Side-chain changes in a minibinder against a Rhizobium DUF86 protein

A partner for this site had to cover exposed hydrocarbon while accommodating the polar and charged groups around it, which are costly to strip of water unless they find new hydrogen bonds. The target was a DUF86 domain-containing protein from an unclassified Rhizobium, and the binder was a helical design of 77 residues.

Target sequence: MSASKAPLLRLRHIRDELDWILPTFHDVSFESFAADIVQIRAAERGLLIISEAAKALPIDMLDSYPQIEWHAVRSIGNLLRHEYERVEPRTLWRTVTVSLPRLSVVIDKMLADQAG

Starting binder: SPEDFSEEDRDVAQLLVLIFLNKKDKDPADVSSEQWERLVEKIQRKLEGGMTPEEMRELVREKAEEYDDFDDFADAI

A model of the two together, with the target as the first chain:
Amino acid sequence: MSASKAPLLRLRHIRDELDWILPTFHDVSFESFAADIVQIRAAERGLLIISEAAKALPIDMLDSYPQIEWHAVRSIGNLLRHEYERVEPRTLWRTVTVSLPRLSVVIDKMLADQAG
Amino acid sequence: SPEDFSEEDRDVAQLLVLIFLNKKDKDPADVSSEQWERLVEKIQRKLEGGMTPEEMRELVREKAEEYDDFDDFADAI
Repeated sequence: MSASKAPLLRLRHIRDELDWILPTFHDVSFESFAADIVQIRAAERGLLIISEAAKALPIDMLDSYPQIEWHAVRSIGNLLRHEYERVEPRTLWRTVTVSLPRLSVVIDKMLADQAG
Repeated sequence: SPEDFSEEDRDVAQLLVLIFLNKKDKDPADVSSEQWERLVEKIQRKLEGGMTPEEMRELVREKAEEYDDFDDFADAI
């Protein structure tokens, strides 16, 4: 009955992607990642979905969680959609091994706050 | 000044900033929201002023060859 369930749905989409991304790239070295096109494409796909979902979240919500640089999350999909530009493998690797674990903690808090 | 920038101009500006960061192997998450908005808005103003996306891309490429630091690059744009 609530018309305001769209933010919760977007948060769950992000959570769903994080649930497979984090264990997939846990302890993966840069050299292993950069040499494996399947890992690169999986990371790109997961990031695109996360970025699109984050773009659909209300700005007022994101402002309450400033520990995440939301401009980065919301914008990276623009680069990933371009056929002629590739996110550098090192940036992609740092994103899935460092930045996304940090995002996961905040997404869990956002989900808990929405349930309250 | 909060002007009526088109969403297309903002998308182009954001993409060009990401291209600079990517070229310099810089993580967008290490750029603060203040740094990000400053540069995005500068590029948006040039697009609104009549610079085409291709002209702006060439300017970004030229200045990226000259400047590695984000704030120095942003000052030069």

All structures and binding outcomes described here were computed, with none measured. Each trial mutated the baseline, meaning the best binder so far, and its mutations were discarded unless noted otherwise.

Trial 1 introduced V12I and A29F and scored far above the starting design. In the loop after the binder's first helix, Ala29 had only grazed the target, whereas Phe29 lay against target Ala72, Val73, Thr95 and Ser99. Position 12, in helix 1, made no lasting contact before or after. Burial of the ring was therefore the likelier cause, although the mutations were not tested separately. Both entered the baseline.

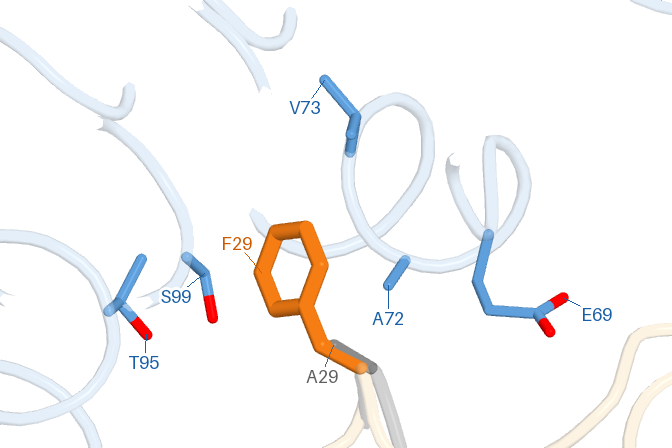
A29F beside target Ala72, Val73, Thr95 and Ser99, with the old side chain gray, the new one orange and target residues blue. In every panel, a dashed line is a polar contact in that particular model; only those that persist from model to model count as bonds in the text.

Trial 2, D25F with V31H, was predicted to be severely damaging. In the binder's loop, Asp25 had formed a salt bridge with target Arg94 and a hydrogen bond with Thr91, while Val31 had rested against target His71. The variant could not be placed reliably, leaving its contacts unknown. Phenylalanine cannot replace a carboxylate's charge pairing, which may have contributed.

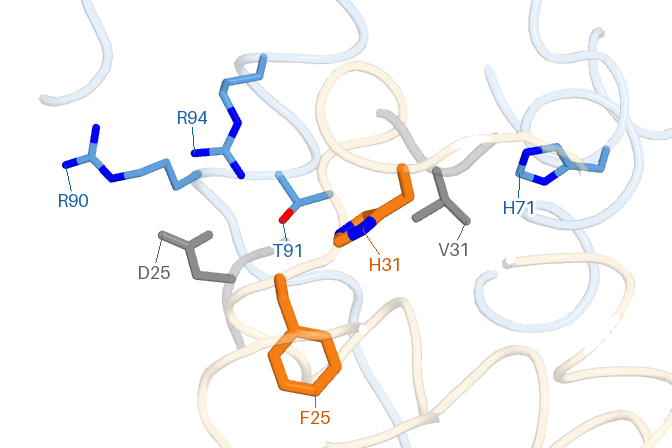
D25F and V31H overlaid on the earlier pose, near target His71, Thr91 and Arg94.

In trial 3, N22R and W36T gave a much poorer predicted binder, with no dependable binding geometry. Asn22 in binder helix 1 had hydrogen-bonded to the backbone of target Arg86 and Glu88, and Trp36 in binder helix 2 had covered target His71 and Ser75. Arginine may have been too long for the first role, and threonine too small for the second.

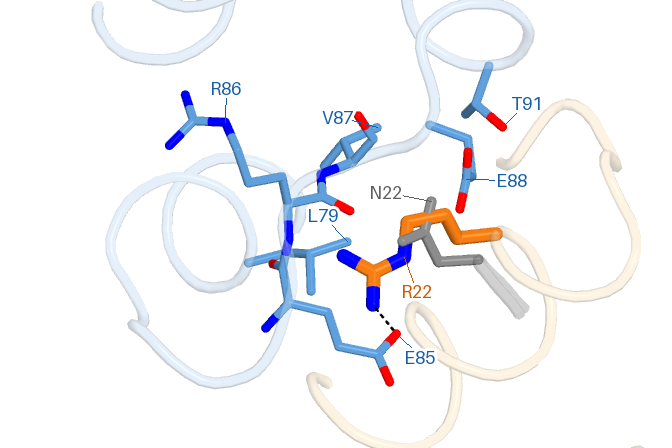
N22R near target Leu79, Arg86, Val87 and Glu88.

Trial 4 paired N22H with F29Y and ranked far lower than the baseline. A rigid imidazole replaced the amide that had bonded to the target backbone, and the ring beside target Val73 acquired a hydroxyl that would need a partner if buried. Either could have spoiled the fit, but the modelled complex was too uncertain to tell.

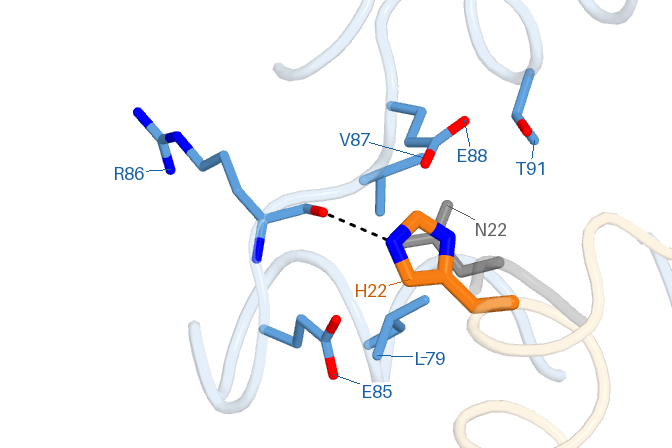
N22H beside target Arg86, Val87, Glu88 and Thr91.

Trial 5 combined L15V, K26R and R57Q and scored below the baseline. In binder helix 1, Val15 kept leucine's contact with target His82 but exchanged Leu79 for Asn78. Loop position 26 stayed peripheral. In binder helix 3, Arg57 had offered a hydrogen bond to target His82 and a salt bridge to Glu85, whereas neutral Gln57 merely brushed Glu85. The lost charge pair was a plausible, unisolated cause.

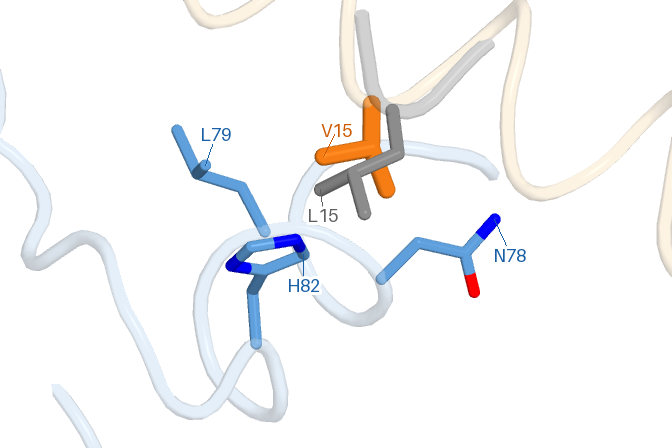
L15V with target Asn78, Leu79 and His82.

L15Q and L18W, in trial 6, were predicted to be damaging. Binder Gln15 hydrogen-bonded to target His82 but gave up leucine's nonpolar contact with Leu79. A turn along the helix, Trp18 retained target Ser75 and Leu79, reached Ile76 and added a hydrogen bond to Ser75. Further contacts appeared elsewhere, though binder Asn22 also left Leu79. The additions may not have repaid the poorer coverage of that leucine.

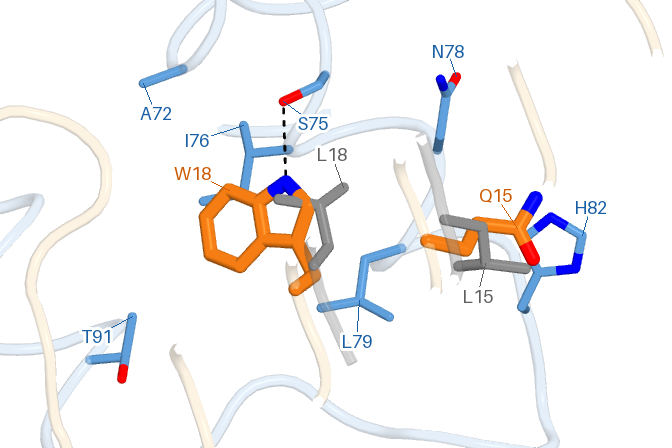
L18W and L15Q facing target Ser75, Ile76, Leu79 and His82.

Trial 7 made F29D, S33P and W36F, and the variant ranked far lower. No trustworthy arrangement of the chains emerged. Aspartate put a charge where Phe29 had met target Ala72 and Val73, proline removed the hydrogen-bond donors that Ser33 had offered target Glu69 from binder helix 2, and Phe36 was a smaller cover for target His71. Any of these could have mattered.

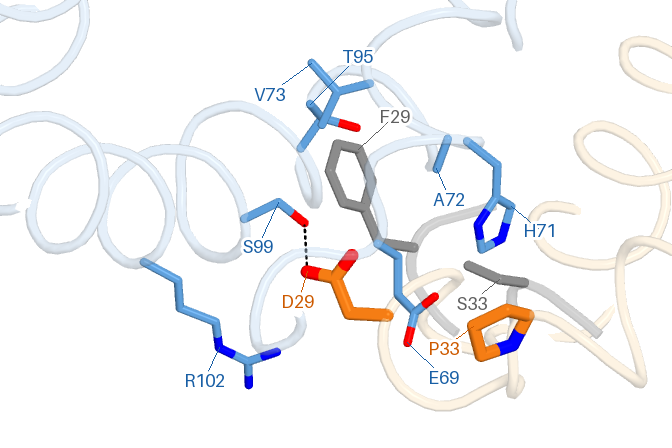
F29D and S33P near target Glu69, Ala72, Val73 and Ser99.

With V31H, W36Q and R57N, trial 8 scored far below the baseline. Both binder side chains that had leaned on target His71, Val31 and Trp36, became more polar, and the charge that had paired with target Glu85 disappeared. The binder's placement was unresolved, so these losses were inferred from chemistry alone.

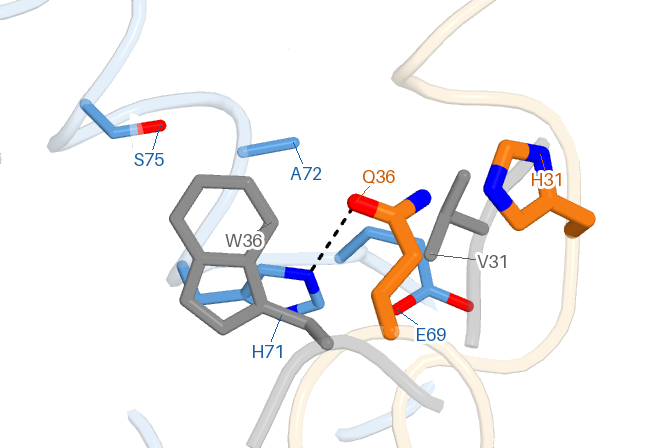
W36Q and V31H around target Glu69, His71, Ala72 and Ser75.

Trial 9, L18F plus F29V, yielded a poorer predicted binder. Phe18 kept target Leu79 but traded Ser75 for Val87. Val29 touched target Glu69 and left the entire patch that phenylalanine had covered, probably because it was too short. Binder Asn22 also lost its bond to the backbone of target Arg86, and new hydrogen bonds from the binder's loop apparently did not compensate.

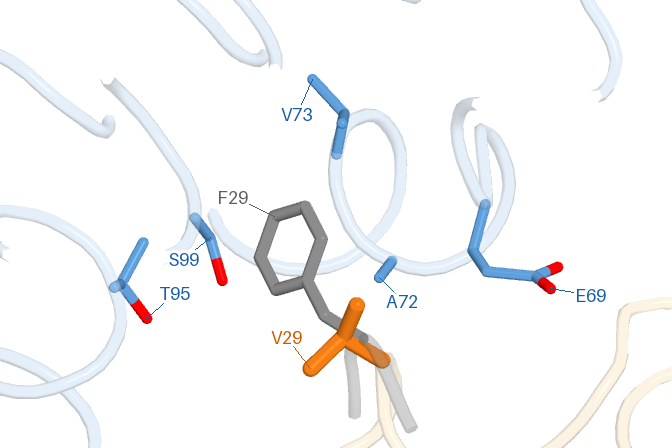
F29V with target Glu69, Ala72, Val73, Thr95 and Ser99.

In trial 10, K26R, F29M and S33N were predicted to be strongly damaging. Binder Arg26 hardly reached the target. Met29 preserved contact with target Val73 and Ser99 but not Ala72 or Thr95, and Asn33 kept only the backbone hydrogen bond with target Glu69. A flexible chain seemed an incomplete substitute for the ring, though loss of the serine hydroxyl may have shared the blame.

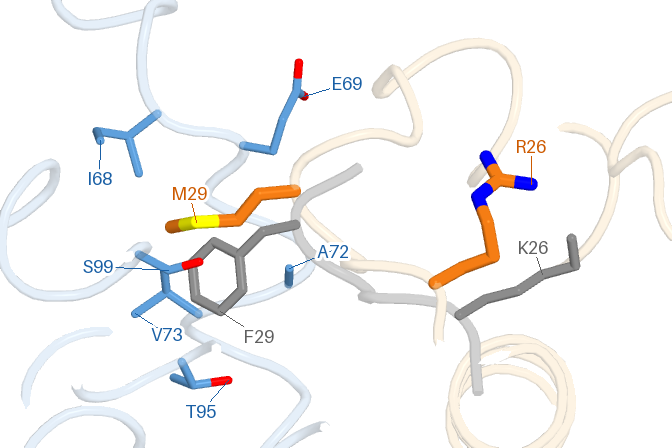
F29M and K26R, shown with target Ala72, Val73, Thr95 and Ser99.

Trial 11 introduced D27N and V31I and ranked higher than the baseline. Binder loop position 27 remained at the fringe of the interface, near target Arg94. Ile31 kept the backbone hydrogen bond to target His71, although valine's close side-chain contact was not reproduced in this model. These contacts did not explain the gain. Both mutations were carried forward.

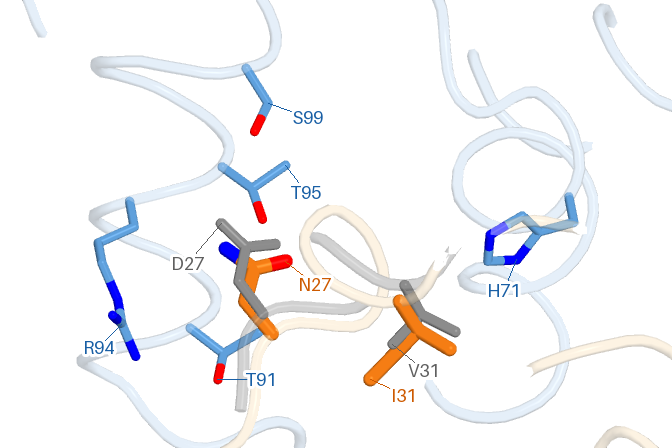
V31I and D27N near target His71, Thr91, Arg94 and Thr95.

K26N with P28S made trial 12 a far poorer predicted binder, whose position on the target was uncertain. Both original loop residues had made only glancing contacts, Lys26 with target Thr91 and Pro28 around target Ala72. Proline restricts the backbone, so its removal may have loosened the loop presenting Phe29, but the contacts alone gave no explanation.

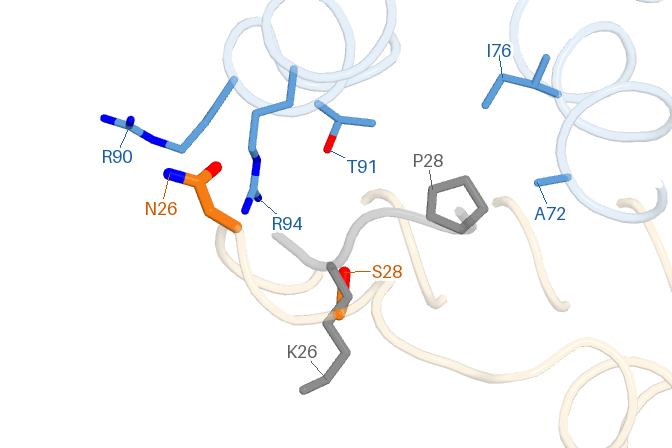
P28S and K26N superimposed on the earlier pose, near target Ala72, Ile76 and Thr91.

Trial 13 combined L18F and F29M and scored far below the baseline, without a credible docked structure. Binder Leu18 had sat against target Ser75 and Leu79, and Phe29 over the patch around target Val73. Each substitution had already appeared in a lower-ranking variant, suggesting that the original shapes fitted better, though neither had been tried alone.

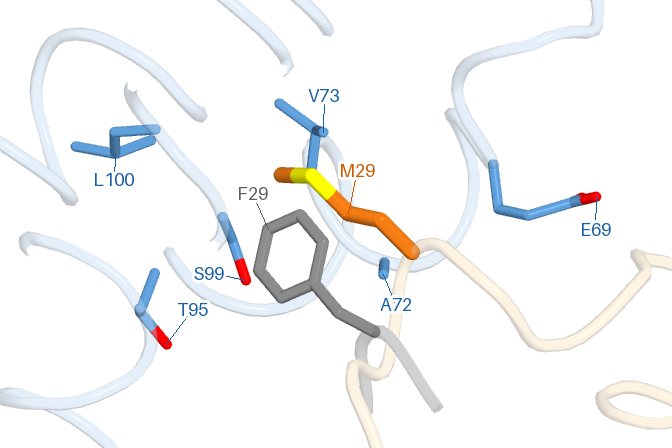
F29M beside target Ala72, Val73, Thr95, Ser99 and Leu100.

Trial 14 brought together L15V, N22Q and K26I and was predicted to be advantageous. Val15 met target Asn78, Leu79, His82 and Glu83. Gln22, a methylene longer than asparagine, kept the bonds to the backbone of target Arg86 and Glu88 and added one to Thr91, while leaving Leu79 and Val87. Ile26 made a backbone hydrogen bond to target Arg94, which also gained contacts with binder Asp25 and Asn27. Binder Ile19 moved from target Glu85 to Glu83, and Phe29 lost target Thr95.

The extended polar network may have driven the improvement, but no single mutation could be credited. L15V had also been part of trial 5, so its value remained unclear. All three joined the baseline.

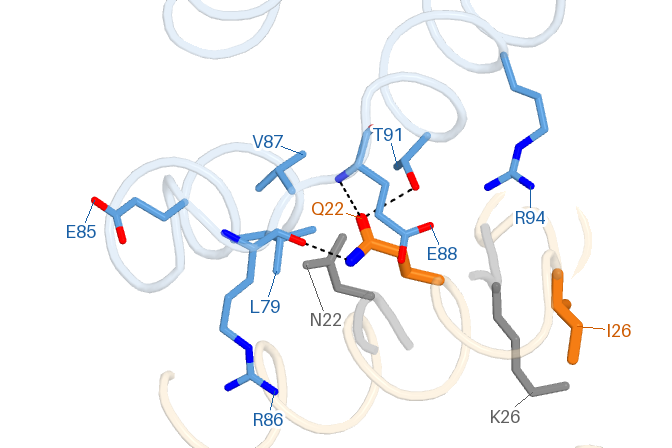
N22Q and K26I with target Arg86, Glu88, Thr91 and Arg94.

In trial 15, L18Y and Q22E ranked far lower. Tyr18 kept leucine's contacts and added target Ile76. Glu22 retained most of glutamine's but lost the hydrogen bond to the backbone of target Arg86. A carboxylate cannot donate to a backbone carbonyl as an amide can, and this one lay beside target Glu88, a possible source of repulsion. The bulkier ring at binder position 18 may also have been costly.

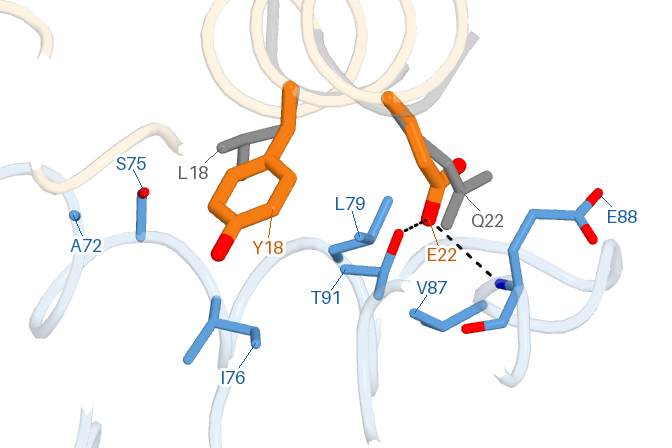
Q22E and L18Y near target Ser75, Ile76, Leu79, Glu88 and Thr91.

Trial 16, carrying P28Y, F29T and S33R, was a poorer predicted binder. Tyr28 reached beyond target Ala72 to Ile76, Thr91 and Thr95. Thr29 hydrogen-bonded to target Ser99 but no longer touched Ala72 or Val73, and Arg33 exchanged serine's bonds with target Glu69 for a salt bridge to Asp63. The new interactions seemingly were worth less than the ring burial and short hydrogen bonds they replaced.

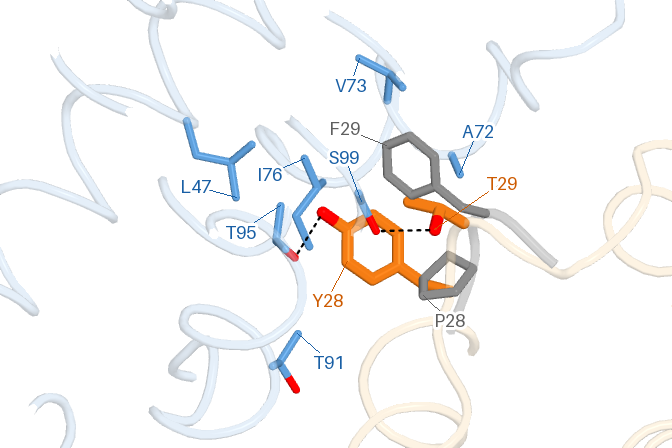
P28Y and F29T facing target Ala72, Val73, Ile76, Thr95 and Ser99.

V15A, D30Q and I31K scored below the baseline in trial 17. Ala15 fell short of target His82 and Glu83. In the binder's loop, Gln30 reduced a salt bridge with target Arg102 to a hydrogen bond. Lys31 lost both the backbone bond and the close contact that Ile31 made with target His71 in this baseline. Neighbouring loop contacts with target Arg94 and Ala72 also vanished, suggesting a wider shift of the loop.

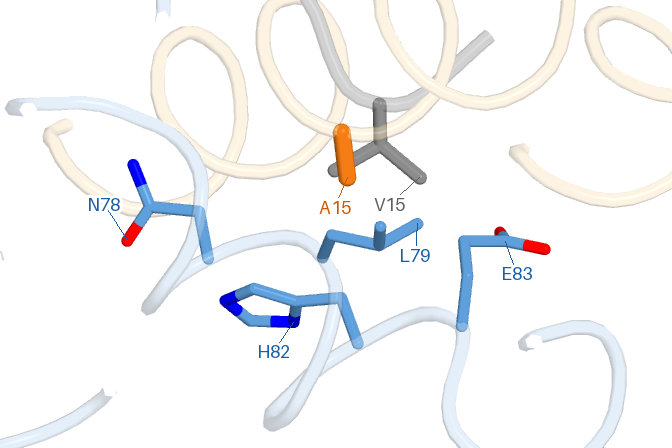
V15A beside target Asn78, Leu79, His82 and Glu83.

Trial 18 made S6R and R61K, which were predicted to be tolerated, ranking about level with the baseline. Neither position, in binder helices 1 and 3 respectively, engaged the target consistently before or after, which probably explained the indifference. Contacts near target Glu83 rearranged, and the baseline was retained.

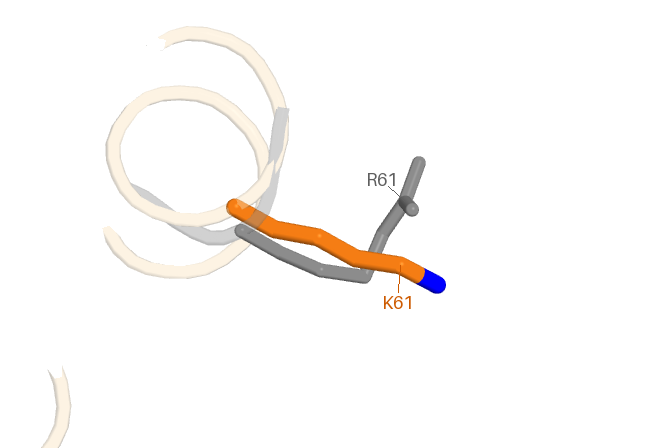
R61K, with no target residue near enough to be drawn.

In trial 19, D11E with R61K scored about the same as the baseline. Asp11 in binder helix 1 had only skimmed target Asn78, whereas the longer Glu11 rested against it and hydrogen-bonded to target His82. Binder Lys61 still had no steady partner. The added contacts may have been offset by the cost of desolvating and ordering a flexible side chain. Neither mutation was kept.

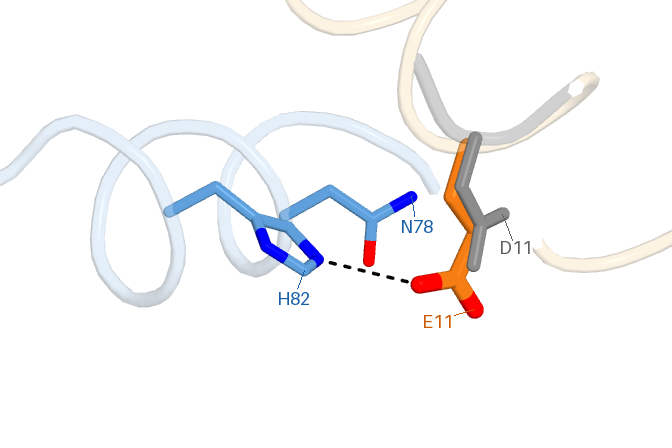
D11E near target Asn78 and His82.

The best design overall came from trial 14 and carried V12I, L15V, N22Q, K26I, D27N, A29F and V31I. It ranked far higher than the start, and its interface was predicted with confidence.

Final binder: SPEDFSEEDRDIAQVLVLIFLQKKDINPFDISSEQWERLVEKIQRKLEGGMTPEEMRELVREKAEEYDDFDDFADAI

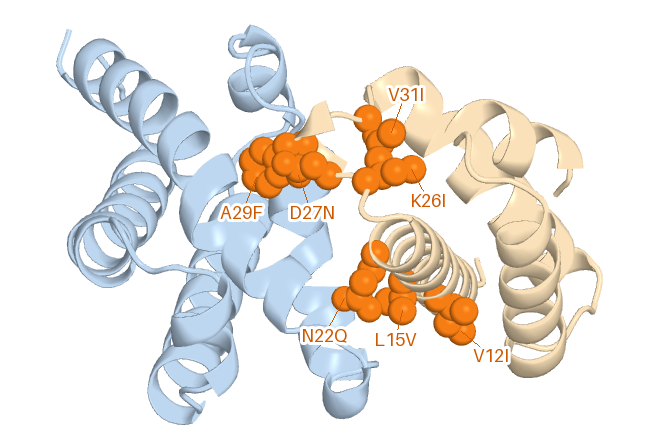
The whole final complex, with the target pale blue, the binder pale orange and side chains that differ from the start as orange spheres.

Although mutations always came in groups, the predictions favored a recognizable pattern. Binder position 29 did best as phenylalanine over target Ala72, Val73 and Ser99. Helix 1 was best served by valine or leucine at 15 and leucine at 18 around target Leu79, with a neutral amide at 22 bonding to the backbone of target Arg86 and Glu88. A branched aliphatic residue at binder position 31 and tryptophan at 36 covered target His71. Around these, the favored designs kept binder Pro28 in the loop and paired binder Ser33 with target Glu69, Asp25 with target Arg94, Asp30 with target Arg102, and Arg57 with target Glu83 or Glu85.

The predictions disfavored variants that replaced the binder's Phe29, put an aromatic ring at 18, placed a charge or histidine at 22 or 31, shrank Trp36, or removed those polar pairings. Extra contacts alone did not ensure a better predicted binder, especially when they came at the expense of nonpolar coverage or an established hydrogen bond.